The target was the prevent-host-death protein from Eubacteriales.

Target sequence: MPVIRPIRELQNTTEISHFAKTLNEPIFITKNGRNDLVLMNDAVYERIMAQNEMYRKLAAAEAEVADGAELLDGMEVLKELRGKYGK

Starting minibinder sequence: MSVEEIKRRLRELAALGVGGDPAAHAYEMKRLIEDNVKDMDPEEINEILDEAEREYERAAAAAAQ

Computed backbone of the complex, before any changes:
Amino acid sequence: MPVIRPIRELQNTTEISHFAKTLNEPIFITKNGRNDLVLMNDAVYERIMAQNEMYRKLAAAEAEVADGAELLDGMEVLKELRGKYGK
Amino acid sequence: MSVEEIKRRLRELAALGVGGDPAAHAYEMKRLIEDNVKDMDPEEINEILDEAEREYERAAAAAAQ
């Protein structure tokens, strides 16, 4: 669900900062009833960027599989990695 | 990247895999782990592998229902 707050709430920086830190999503700041800014704590930003990167990597992996890369089974991958790195 | 960060990414990848292409997720899981374990202690590596295995088994159990 989108969180929406009017821009004048930025006048109380302590309260808006505390409120943003309680969320795991961005706040949409409105001015004159229109979206103007997006406010988020740093953890939310990092999560969004990490998620975006993961989507990109999955799309690339999907292309590799479609291009004839070996079909991998997740449990076999884990067994292989355990043998190589787990000792 | 820290052990906790890698574990968080593995959980996110597993969540995406519920409705996605299993081979693509297996491929990306392998890359994620191999790219990040070069300088880690074996205990840290096994902790990461334990997390990945747990998430994979949870996803497999959910799909079997």

However plausible they look, the structures and binding effects described here were all predicted, and none was measured.

The first trial combined Met29Phe and Glu53Asp in the binder, and the calculation disfavored the pair. Met29, on helix 2, had rested against the target's Gly74, Val77 and Leu78. Glu53, on helix 3, had touched target Met75 and Leu78 and formed a salt bridge with Arg82. The variant could not be placed reliably on the target. A rigid ring may have crowded the methionine's site, or the shorter acid may have fallen short of Arg82. The starting sequence remained the working design.

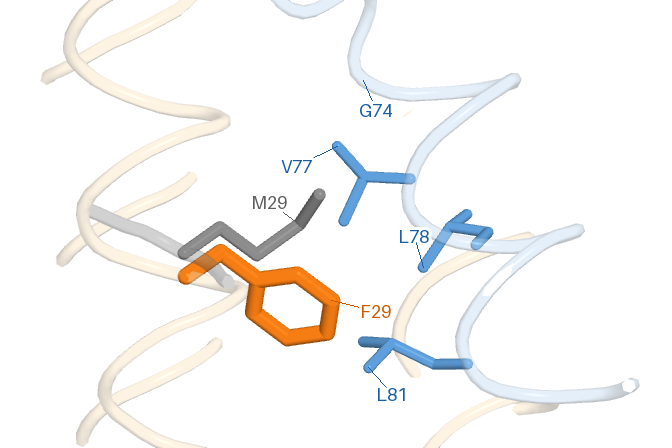
Met29Phe beside target Gly74, Val77, Leu78 and Leu81, with the old side chain in gray, the new one in orange and target residues in blue. Dashes in these pictures mark polar contacts in a single prediction; a bond that most other predictions lack is treated as absent in the text.

Tyr27His with Lys30Tyr, both on helix 2, was computed to be unfavorable and was dropped. Tyr27 had lain against the target's Ala61 and Leu72, while Lys30 had touched target Val77 and paired with Glu80. No dependable model of the complex emerged. Tyrosine could not have replaced the lysine's positive charge, a possible cost, though the two changes were not separated.

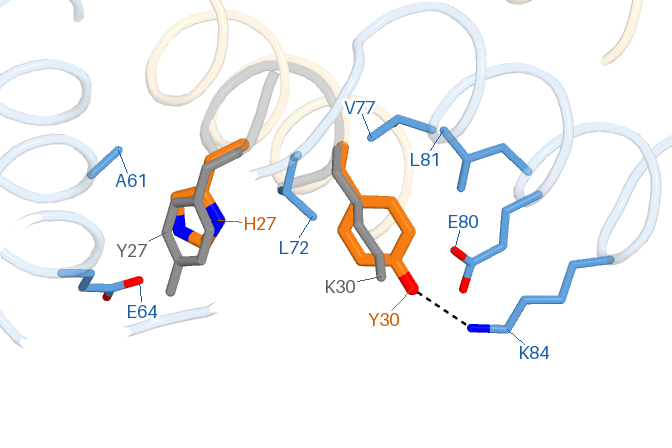
Tyr27His and Lys30Tyr with target Ala61, Glu64, Leu72, Val77, Glu80, Leu81 and Lys84.

Tyr27Arg was strongly favored by the calculation. Arginine kept the tyrosine's contacts with target Ala61 and Leu72, and added a salt bridge to Glu64 and a hydrogen bond to the backbone of Glu70. It probably suited the site because its long stem could cover nonpolar surface while its charged tip reached polar partners. Elsewhere, binder Ala52 and Tyr56 came against target Leu78, although Tyr56 lost its hydrogen bond to the target's Gly74 backbone and binder Leu16 parted from target Leu58. The variant became the working design.

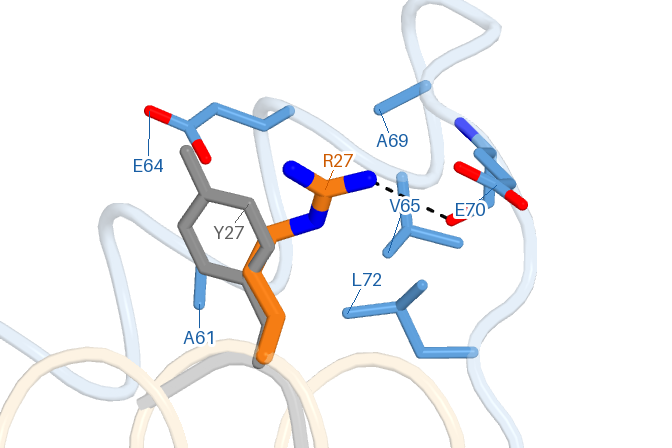
Tyr27Arg among target Ala61, Glu64, Val65, Ala69, Glu70 and Leu72.

Lys30Leu was expected to hurt binding badly, so the lysine stayed. Leucine still touched target Val77 and also reached Leu81, but it could not form the salt bridge to Glu80. The binder's Glu34 also lost its packing and hydrogen bond with target Tyr85. Extra hydrophobic contact was apparently a poor exchange for these polar interactions.

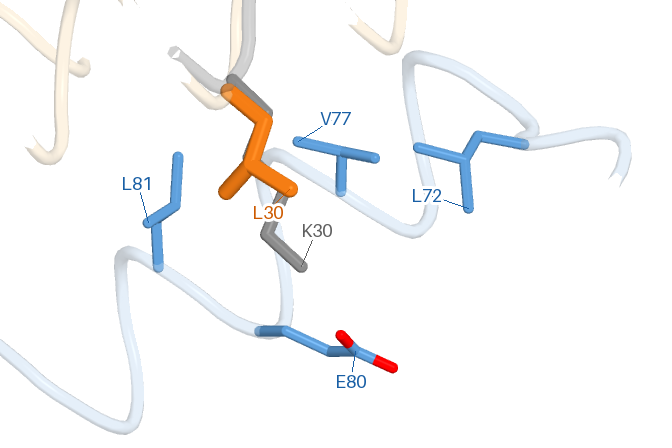
Lys30Leu with target Leu72, Val77, Glu80 and Leu81.

The next trial paired Leu16Val with Ala26Phe and was computed to be highly unfavorable. Leu16, on helix 1, had met the target's Met54 and Tyr55, and Ala26, on helix 2, had sat against target Leu72. The variant's position was too uncertain to assign new contacts. Valine is shorter than leucine and less suited to a helix, and phenylalanine may not have fitted the alanine's space. Either could have been responsible, and neither was kept.

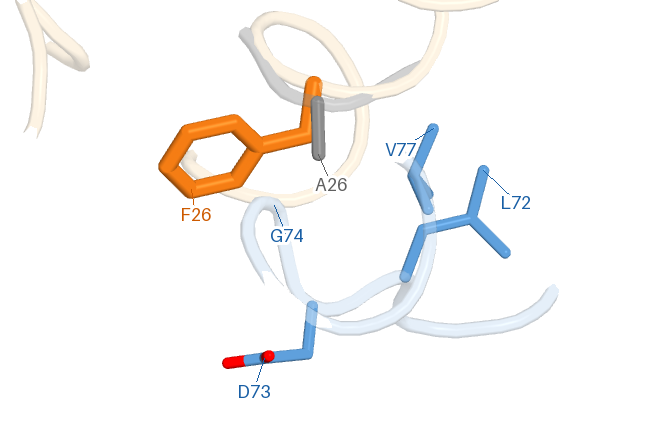
Ala26Phe, with the variant laid onto the earlier design's pose, near target Leu72, Asp73, Gly74 and Val77.

Glu12His, on helix 1, made no appreciable difference to the prediction and was not adopted. The glutamate had only grazed the target's Gln51 and Met54. Histidine made firmer contact with Gln51, while a hydrogen bond from binder Asn46 to the backbone of target Gly86 disappeared. These shifts may have offset each other or simply mattered little.

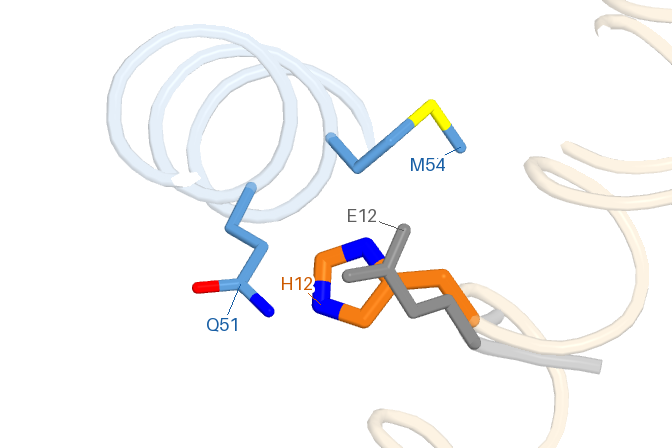
Glu12His next to target Gln51 and Met54.

At the same position, Glu12Ile was computed to be favorable and joined Arg27 in the working design. Isoleucine settled against target Ala50, Gln51 and Met54. Since histidine had also removed the acid without benefit, the gain plausibly came from fuller nonpolar packing. Nearby, binder Arg8 met target Arg47, and binder Arg9 gained a salt bridge to target Glu53. The improvement came despite some losses, including the hydrogen bonds from binder Arg27 and Asn46 to the target's backbone.

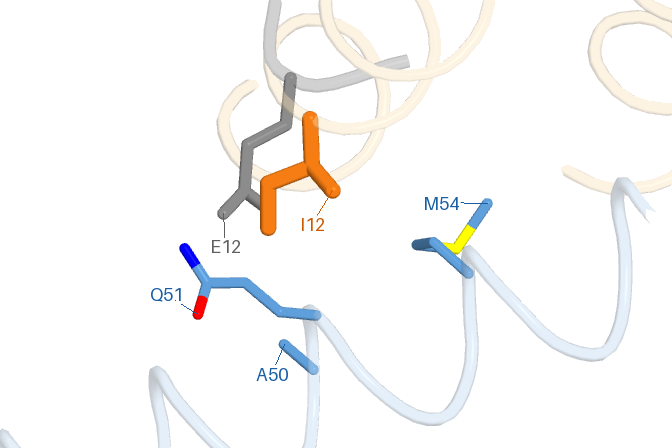
Glu12Ile next to target Ala50, Gln51 and Met54.

Leu16Met together with Lys30Arg was disfavored by the calculation and set aside. Methionine retained target Met54 and Tyr55 and extended to Leu58. Arginine stayed on target Val77 but, despite its positive charge, did not reproduce the lysine's salt bridge with Glu80. That loss echoed Lys30Leu and offered a likely explanation, although a cost from the more flexible methionine could not be excluded.

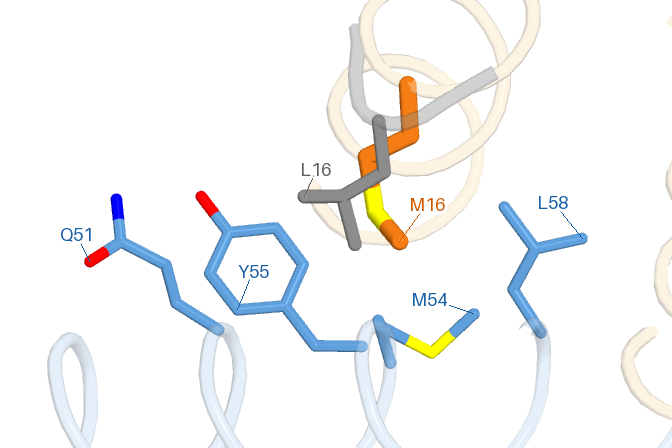
Leu16Met with target Gln51, Met54, Tyr55 and Leu58.

For Glu28Trp, on helix 2, the computed effect was very unfavorable. Glu28 had lain alongside the target's Lys57, and with tryptophan there was no trustworthy arrangement of the two proteins. The large ring may have been hard to accommodate, and it also removed a negative charge beside the lysine. The working design kept its glutamate.

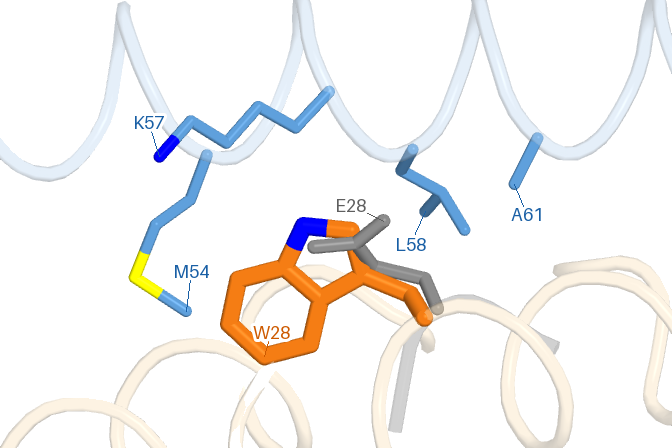
Glu28Trp near target Met54, Lys57, Leu58 and Ala61.

Asp50Asn, on helix 3, was computed to be about neutral and was not carried forward. The aspartate's salt bridge with target Arg82 became a hydrogen bond, and binder Asn46 lost its own hydrogen bond to that arginine. A neutral polar partner seemed sufficient at position 50, perhaps because binder Glu53 still supplied Arg82 with a countercharge.

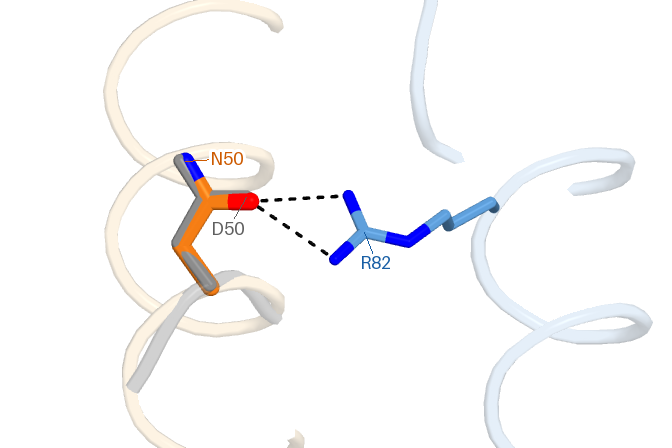
Asp50Asn and target Arg82.

Tyr56Arg, farther along helix 3, was heavily disfavored by the calculation and discarded. Tyrosine had covered the target's Gly74, Met75 and Leu78, whereas arginine reached only Met75. An aromatic ring probably matched this nonpolar patch better than a flexible, charged chain. The disturbance extended to helix 1, where binder Leu13 lost target Met54 and Leu58 and binder Arg8 lost target Arg47.

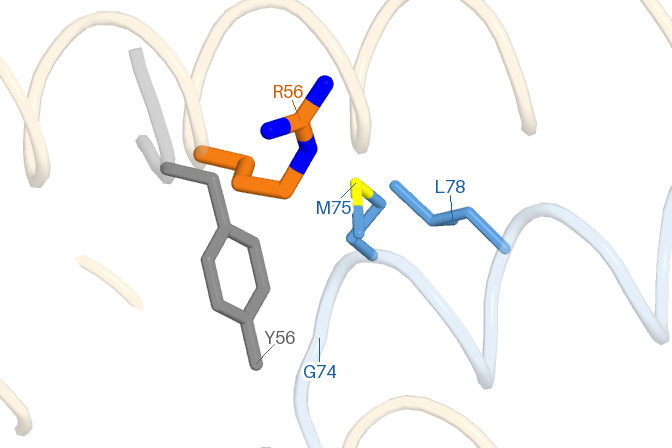
Tyr56Arg beside target Gly74, Met75 and Leu78.

Made together, Arg8Leu and Glu57Arg were expected to help, and both entered the working design. On helix 1, Arg8 had leaned against the target's Arg47, and leucine instead touched target Glu46 and Ala50. On helix 3, Glu57 had lacked a consistent partner, and arginine reached target Met75. Removing a positive charge beside Arg47 and extending the packing around Met75 were both plausible gains, but neither was tested alone. Hydrogen bonds from binder Glu34 to target Tyr85 and from binder Asn46 to target Arg82 were lost in the process.

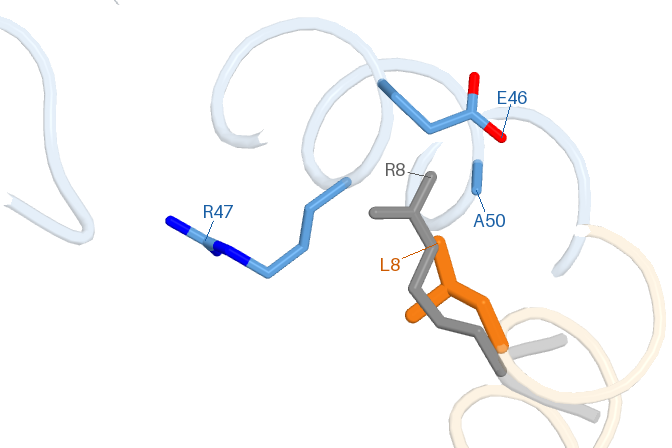
Arg8Leu with target Glu46, Arg47 and Ala50.

Ile45Val, on helix 3, left the prediction essentially where it was, and isoleucine was retained. Both side chains touched target Tyr85, suggesting that isoleucine's extra carbon contributed little. A hydrogen bond between the backbone of binder Leu49 and target Arg82 disappeared without evident cost.

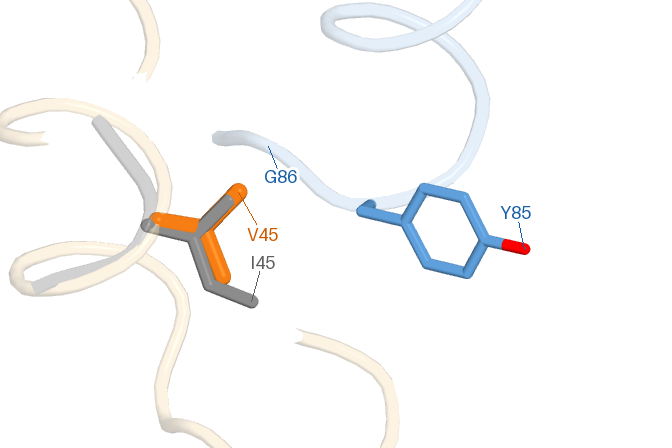
Ile45Val beside target Tyr85 and Gly86.

Glu34Met, on helix 2, was neither favored nor disfavored by the calculation, so the working design stood. Glutamate had touched target Leu81 and Tyr85 and formed a salt bridge with Lys84, but it also sat near the target's negatively charged Glu80. Methionine kept only the Leu81 contact. Relief from repulsion may have balanced the lost interactions.

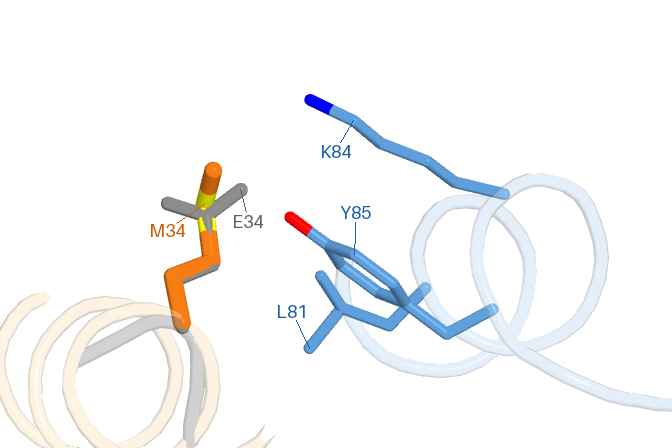
Glu34Met with target Leu81, Lys84 and Tyr85.

The combination of Ile12Leu and Glu28Tyr was expected to hurt and was not taken up. Leucine met the same target residues as isoleucine, namely Ala50, Gln51 and Met54. Tyrosine kept the glutamate's contacts with target Met54 and Lys57 and added Leu58, so the direct contacts did not explain the decline. However, binder Leu13 lost Leu58, and binder Arg9 lost its packing against target Glu53 and Met54. The ring may have displaced helix 1, though the altered branching at position 12 could also have contributed.

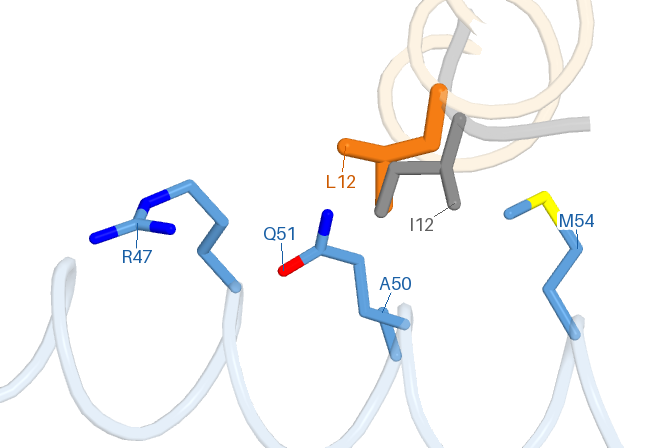
Ile12Leu among target Arg47, Ala50, Gln51 and Met54.

Leu13Glu, on helix 1, carried a large computed penalty and was rejected. Leucine had nestled against the target's Met54 and Leu58, and the variant yielded no reliable bound structure. The likely reason was the cost of pulling a charged carboxylate out of water and onto a hydrophobic surface.

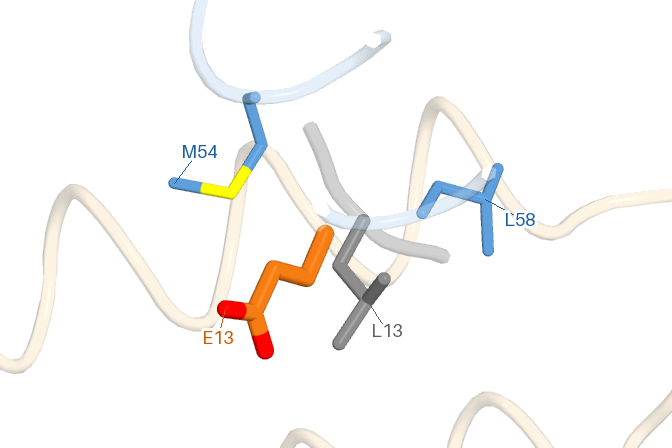
Leu13Glu next to target Met54 and Leu58.

Glu28Trp was tried again, now in a binder carrying Leu8, Ile12 and Arg57, and the calculation strongly disfavored it. This time the contacts could be read. Tryptophan kept target Met54 and Lys57, reached Ala61 and hydrogen-bonded to the Lys57 backbone. Meanwhile, binder Leu13 lost target Leu58, binder Arg27 lost target Ala61, and binder Glu34 lost its salt bridge to target Lys84. The bulky ring appeared to make its contacts at its neighbors' expense, and it was not kept.

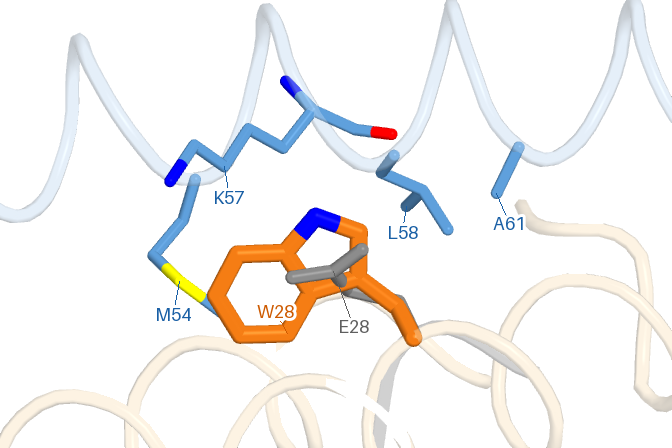
Glu28Trp with target Met54, Lys57, Leu58 and Ala61.

The best design overall carried Arg8Leu, Glu12Ile, Tyr27Arg and Glu57Arg. It was computed to be far more favorable than the start, and its interface was predicted with confidence.

Final sequence: MSVEEIKLRLRILAALGVGGDPAAHAREMKRLIEDNVKDMDPEEINEILDEAEREYRRAAAAAAQ

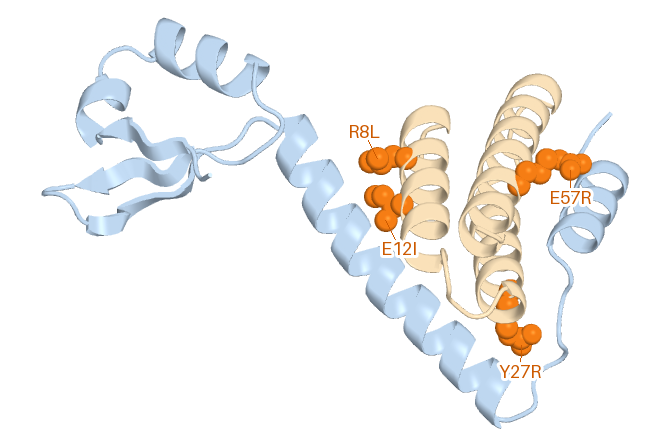
The whole final complex, with the target in pale blue, the binder in pale orange and the side chains that differ from the start as orange spheres.

Taken together, the predictions favored a hydrophobic face on binder helix 1, with Ile12, Leu13 and Leu16 covering the target around Met54. On helix 2, they favored long, positive side chains that combined packing with a salt bridge: Arg27 to target Glu64, and Lys30 to target Glu80. On helix 3, they preferred aromatic Tyr56 to arginine near target Gly74. Leu8 and Arg57 were favored as a pair. Binder Ala26, Met29 and Glu53 also held interface positions, but their replacements were tested only in pairs, leaving their individual needs uncertain.

The predictions tolerated valine at binder position 45, asparagine at 50 and methionine at 34. They argued against an acid at position 13, against replacements at 30 that gave up the bridge to target Glu80, and against large aromatic rings at 28, where new contacts came with the loss of established ones.